Researcher: The target is an HTH hxlR-type domain-containing protein from Actinomycetes.

Target sequence: MTSPRTTPPRTRWDHSNEAECRSASRALEVVGQRWAPGVLLALARGAERFTEIAASVTGISARMLTVRLKQLQDAGLVERTVVPTTPVSVRYGLSPRGADLVVALQPIADYVQRWDDDAAAPD

Starting minibinder: SAEEVIRRLRRLFEEEGEEDPIVLITFLFVTYEQPDYDDGFAAALIDALGRLVGRDPEVLEALEEAYRYLRPYPGTPPRVLRALRRALARAR

Here is the predicted structure of the unmutated complex.
Amino acid sequence: MTSPRTTPPRTRWDHSNEAECRSASRALEVVGQRWAPGVLLALARGAERFTEIAASVTGISARMLTVRLKQLQDAGLVERTVVPTTPVSVRYGLSPRGADLVVALQPIADYVQRWDDDAAAPD
Amino acid sequence: SAEEVIRRLRRLFEEEGEEDPIVLITFLFVTYEQPDYDDGFAAALIDALGRLVGRDPEVLEALEEAYRYLRPYPGTPPRVLRALRRALARAR
């Protein structure tokens, strides 16, 4: 009978190193900015103009929407386009990376739904 | 509605004294959705941005872009075009 030389099975996070943890933390910091998920979802649902996004994200101030859109553009998640209509129009949309991020958010939304219910509204 | 949002932007600009160049540039873009609705607000934004040209390179770029798109459009209010010409003249 040989002595066991196996180590305990490594979990995905046990095998992940500090670099993988830092990458996960950076992703959460981007989507965790106040109003950022709401803005991304508004764009995913087809809002394109500033006024449409503002109407879709209940409670966001115009200043905050401006700041969030700039941050999301700088992060490569949102694109601003000048459409040469008459008159010209400024449109916002998800980049391919932004669209992929919105898809990646669905499991998190599902998690929240599983643990939230009508009775859980403490401060 | 676009008009309701523009009214909220004007209040922020006039009553709360918004001065961040990036915010003012974005407000200017929003006025493009209805360029004749509140040409006084659009002109006031442009004048404020003209005073900021030396502080942020994005301001000059936005004013030049606005002029390129709005000058040839027959529906652009003359007040807005005059404000753009004043603001760009200050950049020289």

Modeller: Every structure and every shift in binding here is a computed prediction, with no measurement to confirm it.

Researcher: Binder Tyr69, in helix 4, rests against target Val82 and Val88. Is Tyr69→Val predicted to strengthen or weaken the complex?

Modeller: To weaken it, and the variant has no reliable placement. Valine is probably too short to reach those two hydrophobic side chains. The starting design remains the template, the best so far, on which each trial builds.

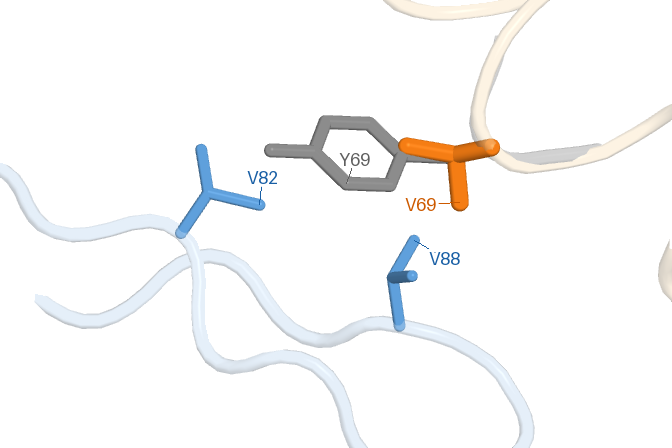
Tyr69→Val overlaid on the template's pose, with the old side chain gray, the new one orange, and target Val82 and Val88 blue. Throughout, dashed lines are the polar contacts of just the one model drawn; some don't hold up in repeat predictions, and the text doesn't count them.

Researcher: Binder Glu65 only grazes target Arg80 and Val82. In which direction does Glu65→Arg, together with Tyr69→Leu, push predicted binding?

Modeller: Sharply downward, leaving the pose uncertain. Arginine may repel target Arg80, and leucine may cover the valines less well than a ring, but their effects cannot be separated.

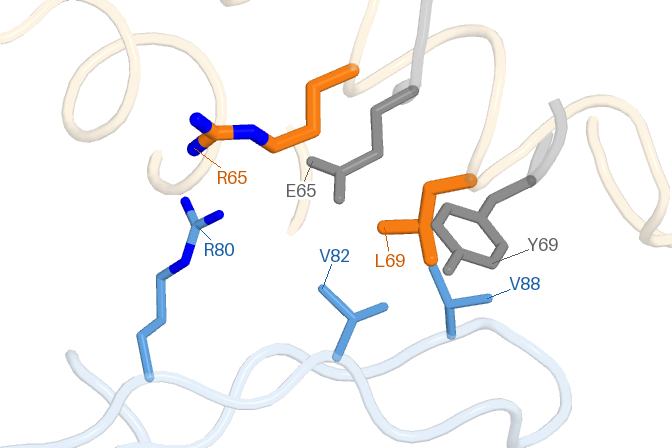
Tyr69→Leu and Glu65→Arg overlaid on the template's pose, with target Arg80, Val82 and Val88.

Researcher: Binder Arg8, in helix 1, brushes target Ile60, and binder Phe29, in helix 2, lies against target Arg80 and Val90. In the model, do Arg8→Glu and Phe29→Tyr tighten or loosen the complex?

Modeller: They tighten it greatly, and both enter the template. Glu8 meets target Ser61 and Ala62, hydrogen-bonding to the latter's backbone. Tyr29 keeps the ring's contacts and adds a hydrogen bond to target Arg80. Binder Glu33 also trades its hydrogen bond with target Thr51 for one with the backbone of target Val90. The new polar pairings plausibly help, though neither substitution can be credited alone.

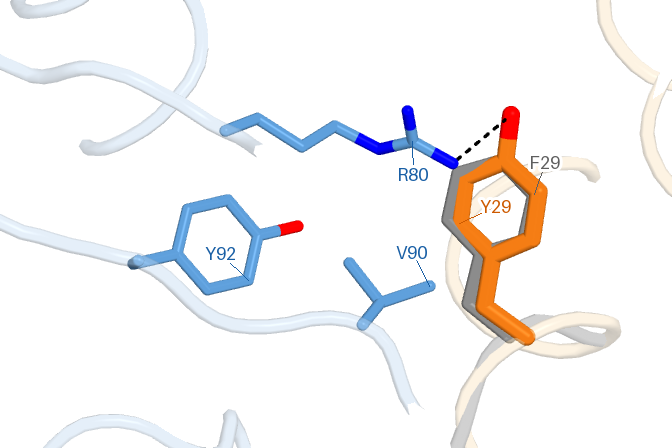
Phe29→Tyr with target Arg80, Val90 and Tyr92.

Researcher: Binder Glu65 now forms a salt bridge with target Arg80 and touches target Val82. Does Glu65→Leu strengthen or weaken the predicted complex?

Modeller: It weakens it. Leucine still touches the valine, but target Arg80 loses both the salt bridge and its hydrogen bond with binder Tyr29. That arginine seems to prefer an acidic neighbour.

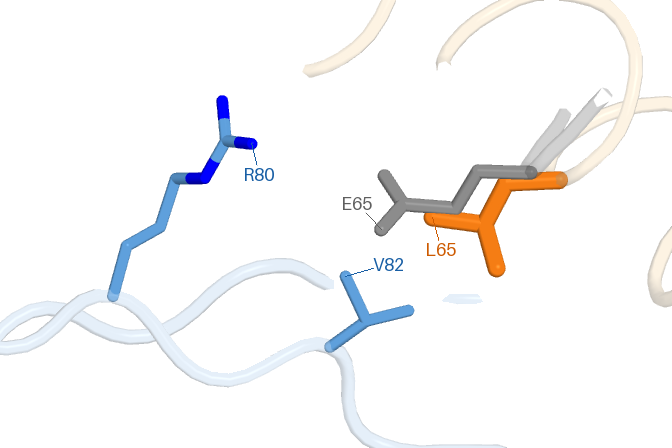
Glu65→Leu with target Arg80 and Val82.

Researcher: Binder Leu9, in helix 1, just reaches target Ala62. Which way does Leu9→Lys push computed binding?

Modeller: Far downward, with no dependable pose. A likely reason is that this site is nonpolar, and burying a charge there is costly.

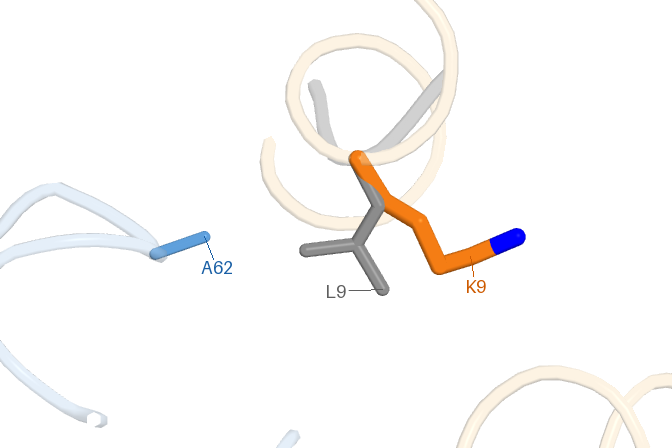
Leu9→Lys beside target Ala62.

Researcher: Binder Glu33, in helix 2, contacts target Ser89 as well as bonding to the backbone of target Val90. Does Glu33→Asn tighten or loosen the modelled complex?

Modeller: It loosens it considerably. Asparagine keeps both interactions, so the backbone bond alone is apparently insufficient. Elsewhere, binder Tyr29 loses its bond to target Arg80, and helix 4 loses some contact with target Val82 and Pro84. Glutamate's length or charge may matter.

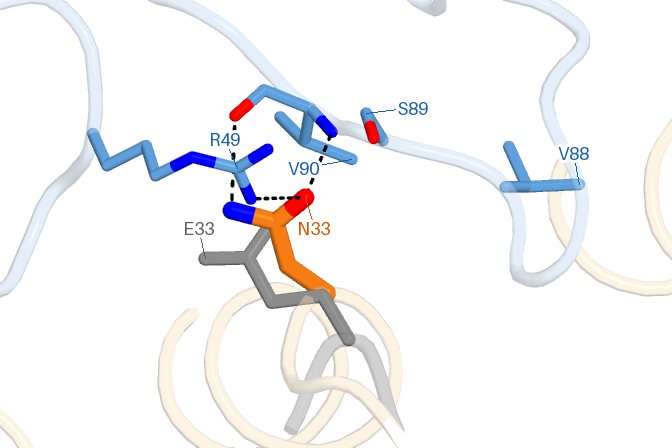
Glu33→Asn with target Arg49, Val88, Ser89 and Val90.

Researcher: Binder Asp20, in a loop, makes only glancing contact with target Arg63 in this template, and binder Val30 sits against target Phe50. Are Asp20→Asn and Val30→Arg expected to strengthen or weaken the complex?

Modeller: To weaken it severely, and no trustworthy pose emerges. One removes an acid near an arginine, and the other puts a long, charged side chain into a hydrophobic contact. Either could be responsible.

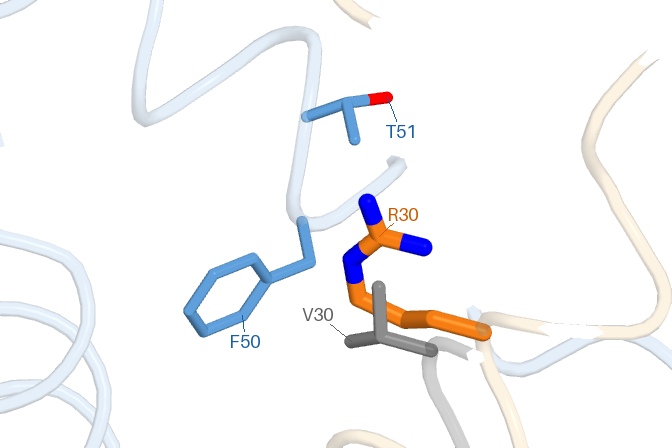
Val30→Arg with target Phe50 and Thr51.

Researcher: Binder Ile22, in helix 2, leans on target Lys70. Where does Ile22→Tyr send predicted binding?

Modeller: Downward. Tyrosine keeps that contact, reaches target Thr66 and hydrogen-bonds to target Gln73, while binder Tyr29 loses its bond to target Arg80. The larger ring may disturb the helix's fit, but the contacts offer no clear explanation.

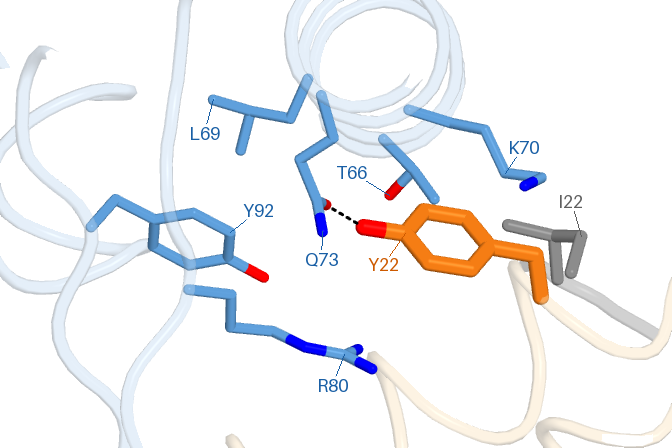
Ile22→Tyr with target residues including Thr66, Lys70 and Gln73.

Researcher: Back at binder Leu9, with its faint touch on target Ala62, does Leu9→Phe tighten or loosen the complex in the model?

Modeller: It tightens it, and Phe9 joins the template. The ring settles against target Phe50 and Ala62, though binder Val23 leaves target Thr66. Phenylalanine probably fills nonpolar space that leucine leaves open, which also fits lysine's poor showing.

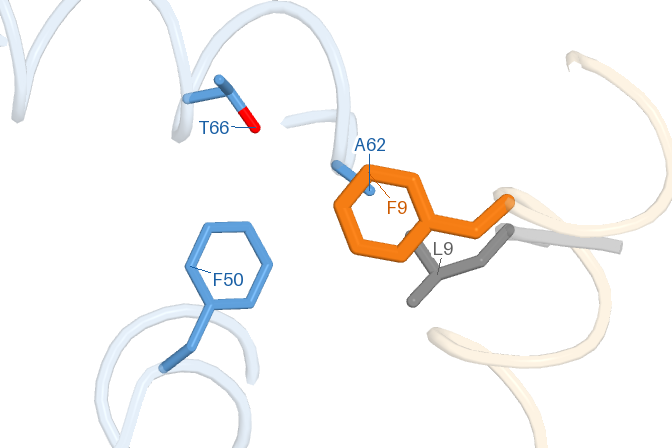
Leu9→Phe with target Phe50, Ala62 and Thr66.

Researcher: Binder Val5, in helix 1, touches target Phe50 and Thr51, and binder Asp20 now has a salt bridge to target Arg63. Do Val5→Leu and Asp20→His strengthen or weaken the computed complex?

Modeller: They weaken it greatly. Leu5 adds contacts with target Ala54 and Ala62, but His20 hardly reaches target Arg63, which gains binder Glu16 as a partner. Losing the aspartate or crowding position 5 could account for the drop.

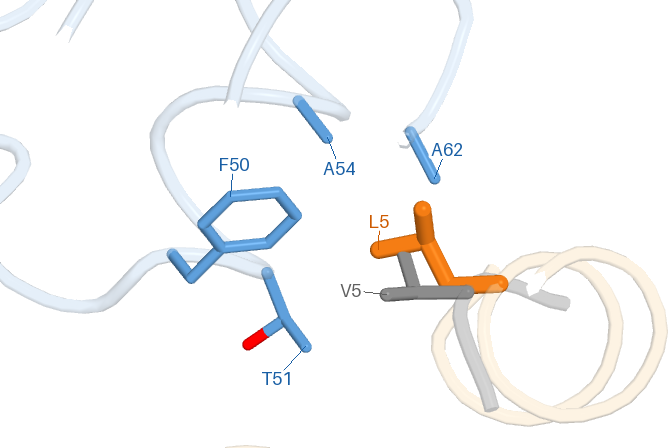
Val5→Leu with target Phe50, Thr51, Ala54 and Ala62.

Researcher: Binder Glu18, in the loop with Asp20, also forms a salt bridge to target Arg63. In which direction does Glu18→Met push predicted binding?

Modeller: Steeply downward. Methionine only skims the arginine, which also loses its salt bridge with binder Asp20 and its contact with binder Val23. Glu18 seems to hold this whole cluster together, as an uncharged side chain cannot.

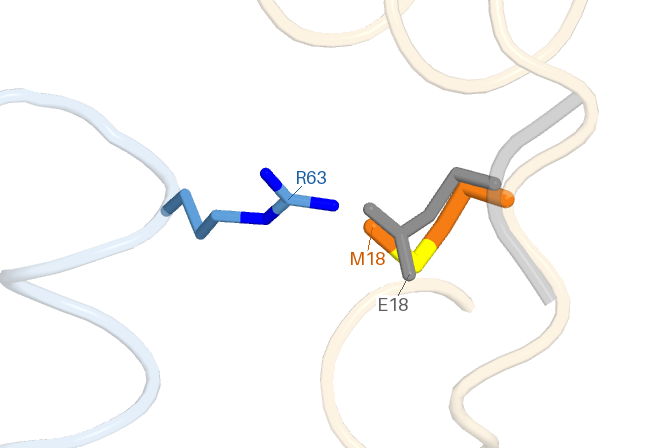
Glu18→Met beside target Arg63.

Researcher: With Phe9 in place, binder Glu33 still engages target Ser89 and the backbone of target Val90. Does Glu33→Asn tighten or loosen this modelled complex?

Modeller: It loosens it greatly again. Asparagine stays against target Ser89 but this time lacks the backbone bond. A large loss with or without that bond suggests a need for glutamate's reach or charge.

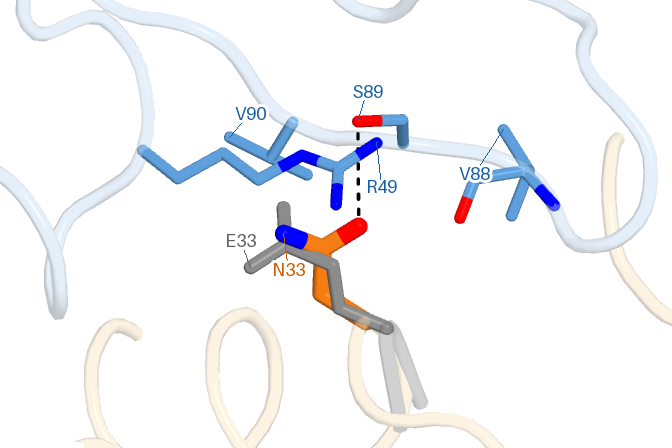
Glu33→Asn with target Arg49, Val88, Ser89 and Val90.

Researcher: Binder Phe27, in helix 2, has no consistent contact with the target. Is Phe27→Ala predicted to strengthen or weaken the complex?

Modeller: To strengthen it, so Ala27 enters the template. Alanine has no steady target contact either, while binder Glu8 slips off target Ser61 and binder Tyr32 off target Val90. The contacts do not explain the gain; a change in the binder's own packing is one possibility.

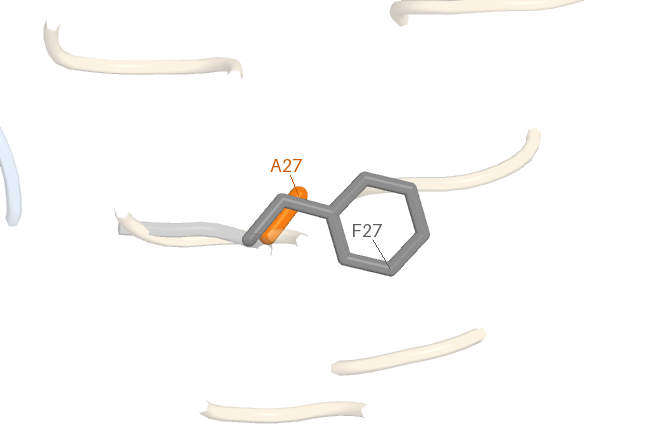
Phe27→Ala, with no target residue near enough to draw.

Researcher: Binder Tyr29 now lies against target Val90 and Tyr92, hydrogen-bonding to the latter. Which way does Tyr29→Trp push computed binding?

Modeller: It stays about level, and the template keeps tyrosine. Tryptophan gives up target Tyr92 and spreads over target Val82, Val88 and Val90. Broader hydrophobic contact may offset the lost hydrogen bond.

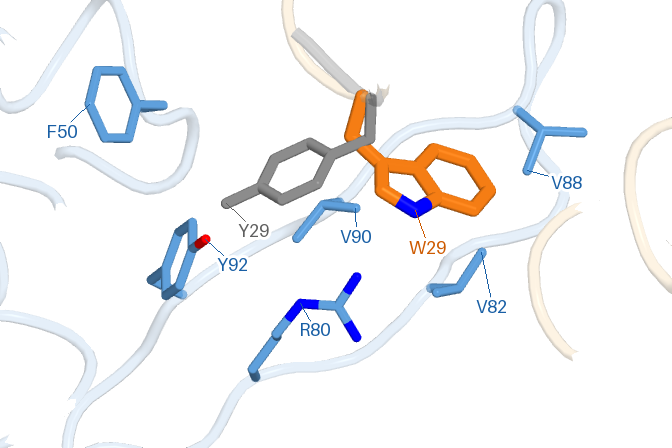
Tyr29→Trp with target residues including Val82, Val88, Val90 and Tyr92.

Researcher: Starting from those same tyrosine contacts, does Tyr29→Glu tighten or loosen the complex in the model?

Modeller: Neither to any real degree, so tyrosine stays. Glutamate still touches target Val90 and forms a salt bridge with target Arg80. These strands offer both charge and hydrophobic surface, which may be why such different side chains serve equally.

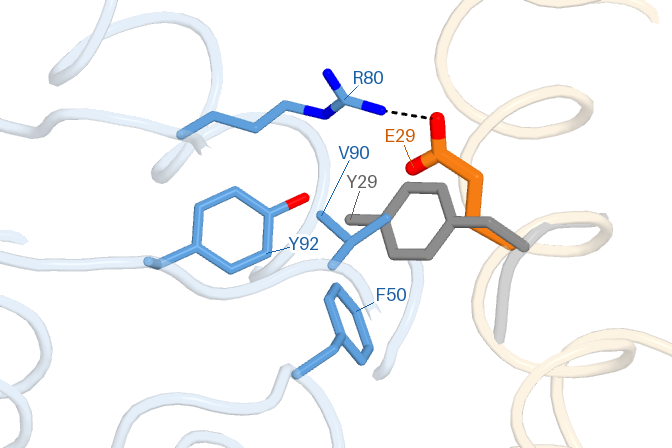
Tyr29→Glu with target Phe50, Arg80, Val90 and Tyr92.

Researcher: Binder Glu33 retains its contact with target Ser89 and its bond to target Val90. Does Glu33→Trp strengthen or weaken the predicted complex?

Modeller: It weakens it substantially. Tryptophan rests against target Arg49 and Ser89 without the backbone bond. Like asparagine, it lacks glutamate's flexible, acidic arm, and bulk appears to be no substitute.

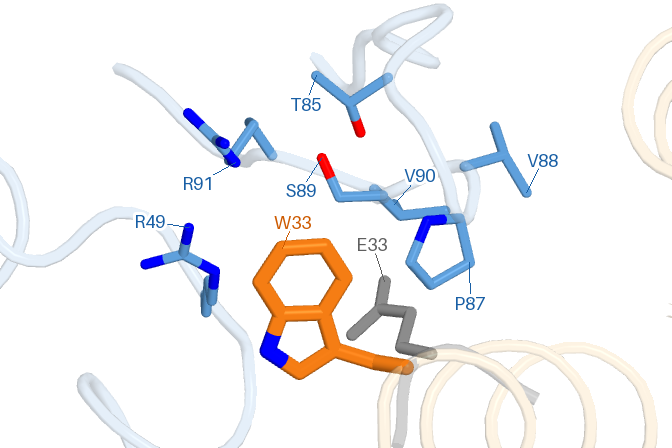
Glu33→Trp with target residues including Arg49, Ser89 and Val90.

Researcher: Binder Glu65 still pairs with target Arg80 and touches target Val82. In which direction does Glu65→Asp push predicted binding?

Modeller: Hardly anywhere, and the template keeps glutamate. Aspartate loses the salt bridge and only brushes the valine, while binder Tyr29 gains target Val88 and binder Leu70 gains target Pro87. Those contacts may compensate, or, since leucine at 65 fares worse, a negative charge nearby may be enough.

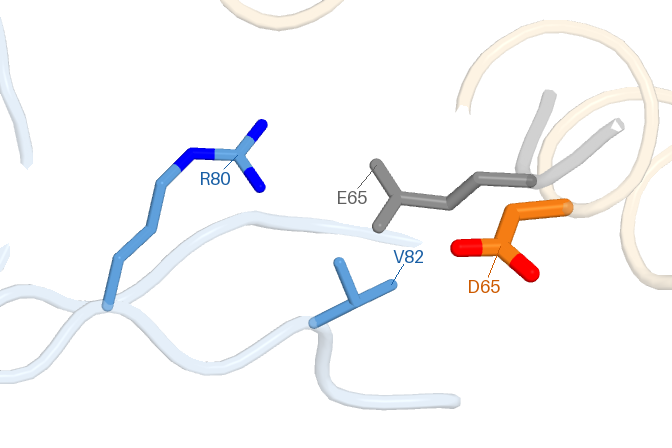
Glu65→Asp with target Arg80 and Val82.

Researcher: Binder Val5 contacts target Phe50 and Thr51, and binder Phe9 contacts target Phe50 and Ala62. Do Val5→Tyr and Phe9→Trp tighten or loosen the modelled complex?

Modeller: They loosen it greatly. Trp9 keeps the same partners, but Tyr5 leaves target Phe50 for target Ala54 and Ala62. Binder Ala2 loses target Thr51, and binder Leu12 loses target Arg63. The added bulk may lever helix 1 away, though neither substitution is tested alone.

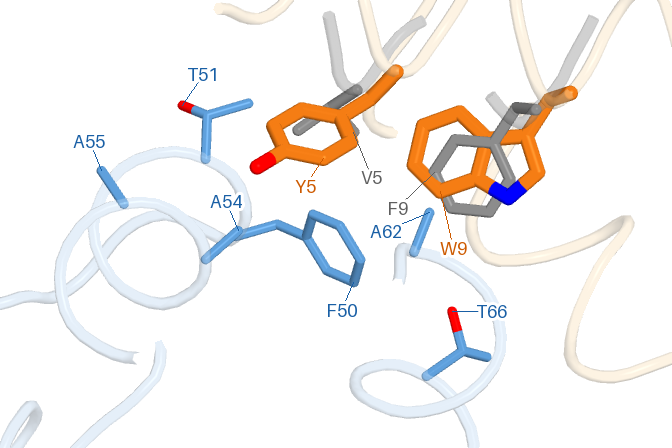
Val5→Tyr and Phe9→Trp with target residues including Phe50, Thr51, Ala54 and Ala62.

Researcher: Which design ranks highest overall?

Modeller: The template carrying Arg8→Glu, Leu9→Phe, Phe27→Ala and Phe29→Tyr. It is predicted to bind far better than the start, with a confidently modelled interface.

Final sequence: SAEEVIREFRRLFEEEGEEDPIVLITALYVTYEQPDYDDGFAAALIDALGRLVGRDPEVLEALEEAYRYLRPYPGTPPRVLRALRRALARAR

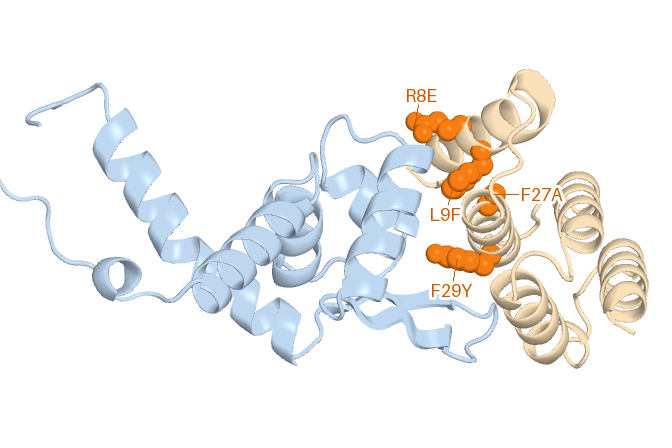
The whole final complex, with the target pale blue, the binder pale orange and side chains that differ from the start as orange spheres.

Researcher: What does this target want from a binder?

Modeller: The predictions favor acidic side chains at specific sites. Binder Glu18, paired with target Arg63, and binder Glu33, beside the target strand bearing Ser89 and Val90, are very costly to replace. Binder Asp20 probably supports the Arg63 pairing, and either acid serves at binder position 65, near target Arg80.

They also favor well-fitted hydrophobic groups: binder Phe9 against target Phe50 and Ala62, and binder Tyr69 across target Val82 and Val88. Within the binder, Glu8 and Tyr29 are favored as a pair, although position 29 also accepts tryptophan or glutamate, and alanine outranks phenylalanine at 27.

On the binder, the predictions argue against neutralizing the acids at 18, 33 or 65, and against lysine at 9, tyrosine at 22 or a small side chain at 69. Larger residues at 5 and arginine at 30 are suspect too, though that evidence comes only from paired substitutions.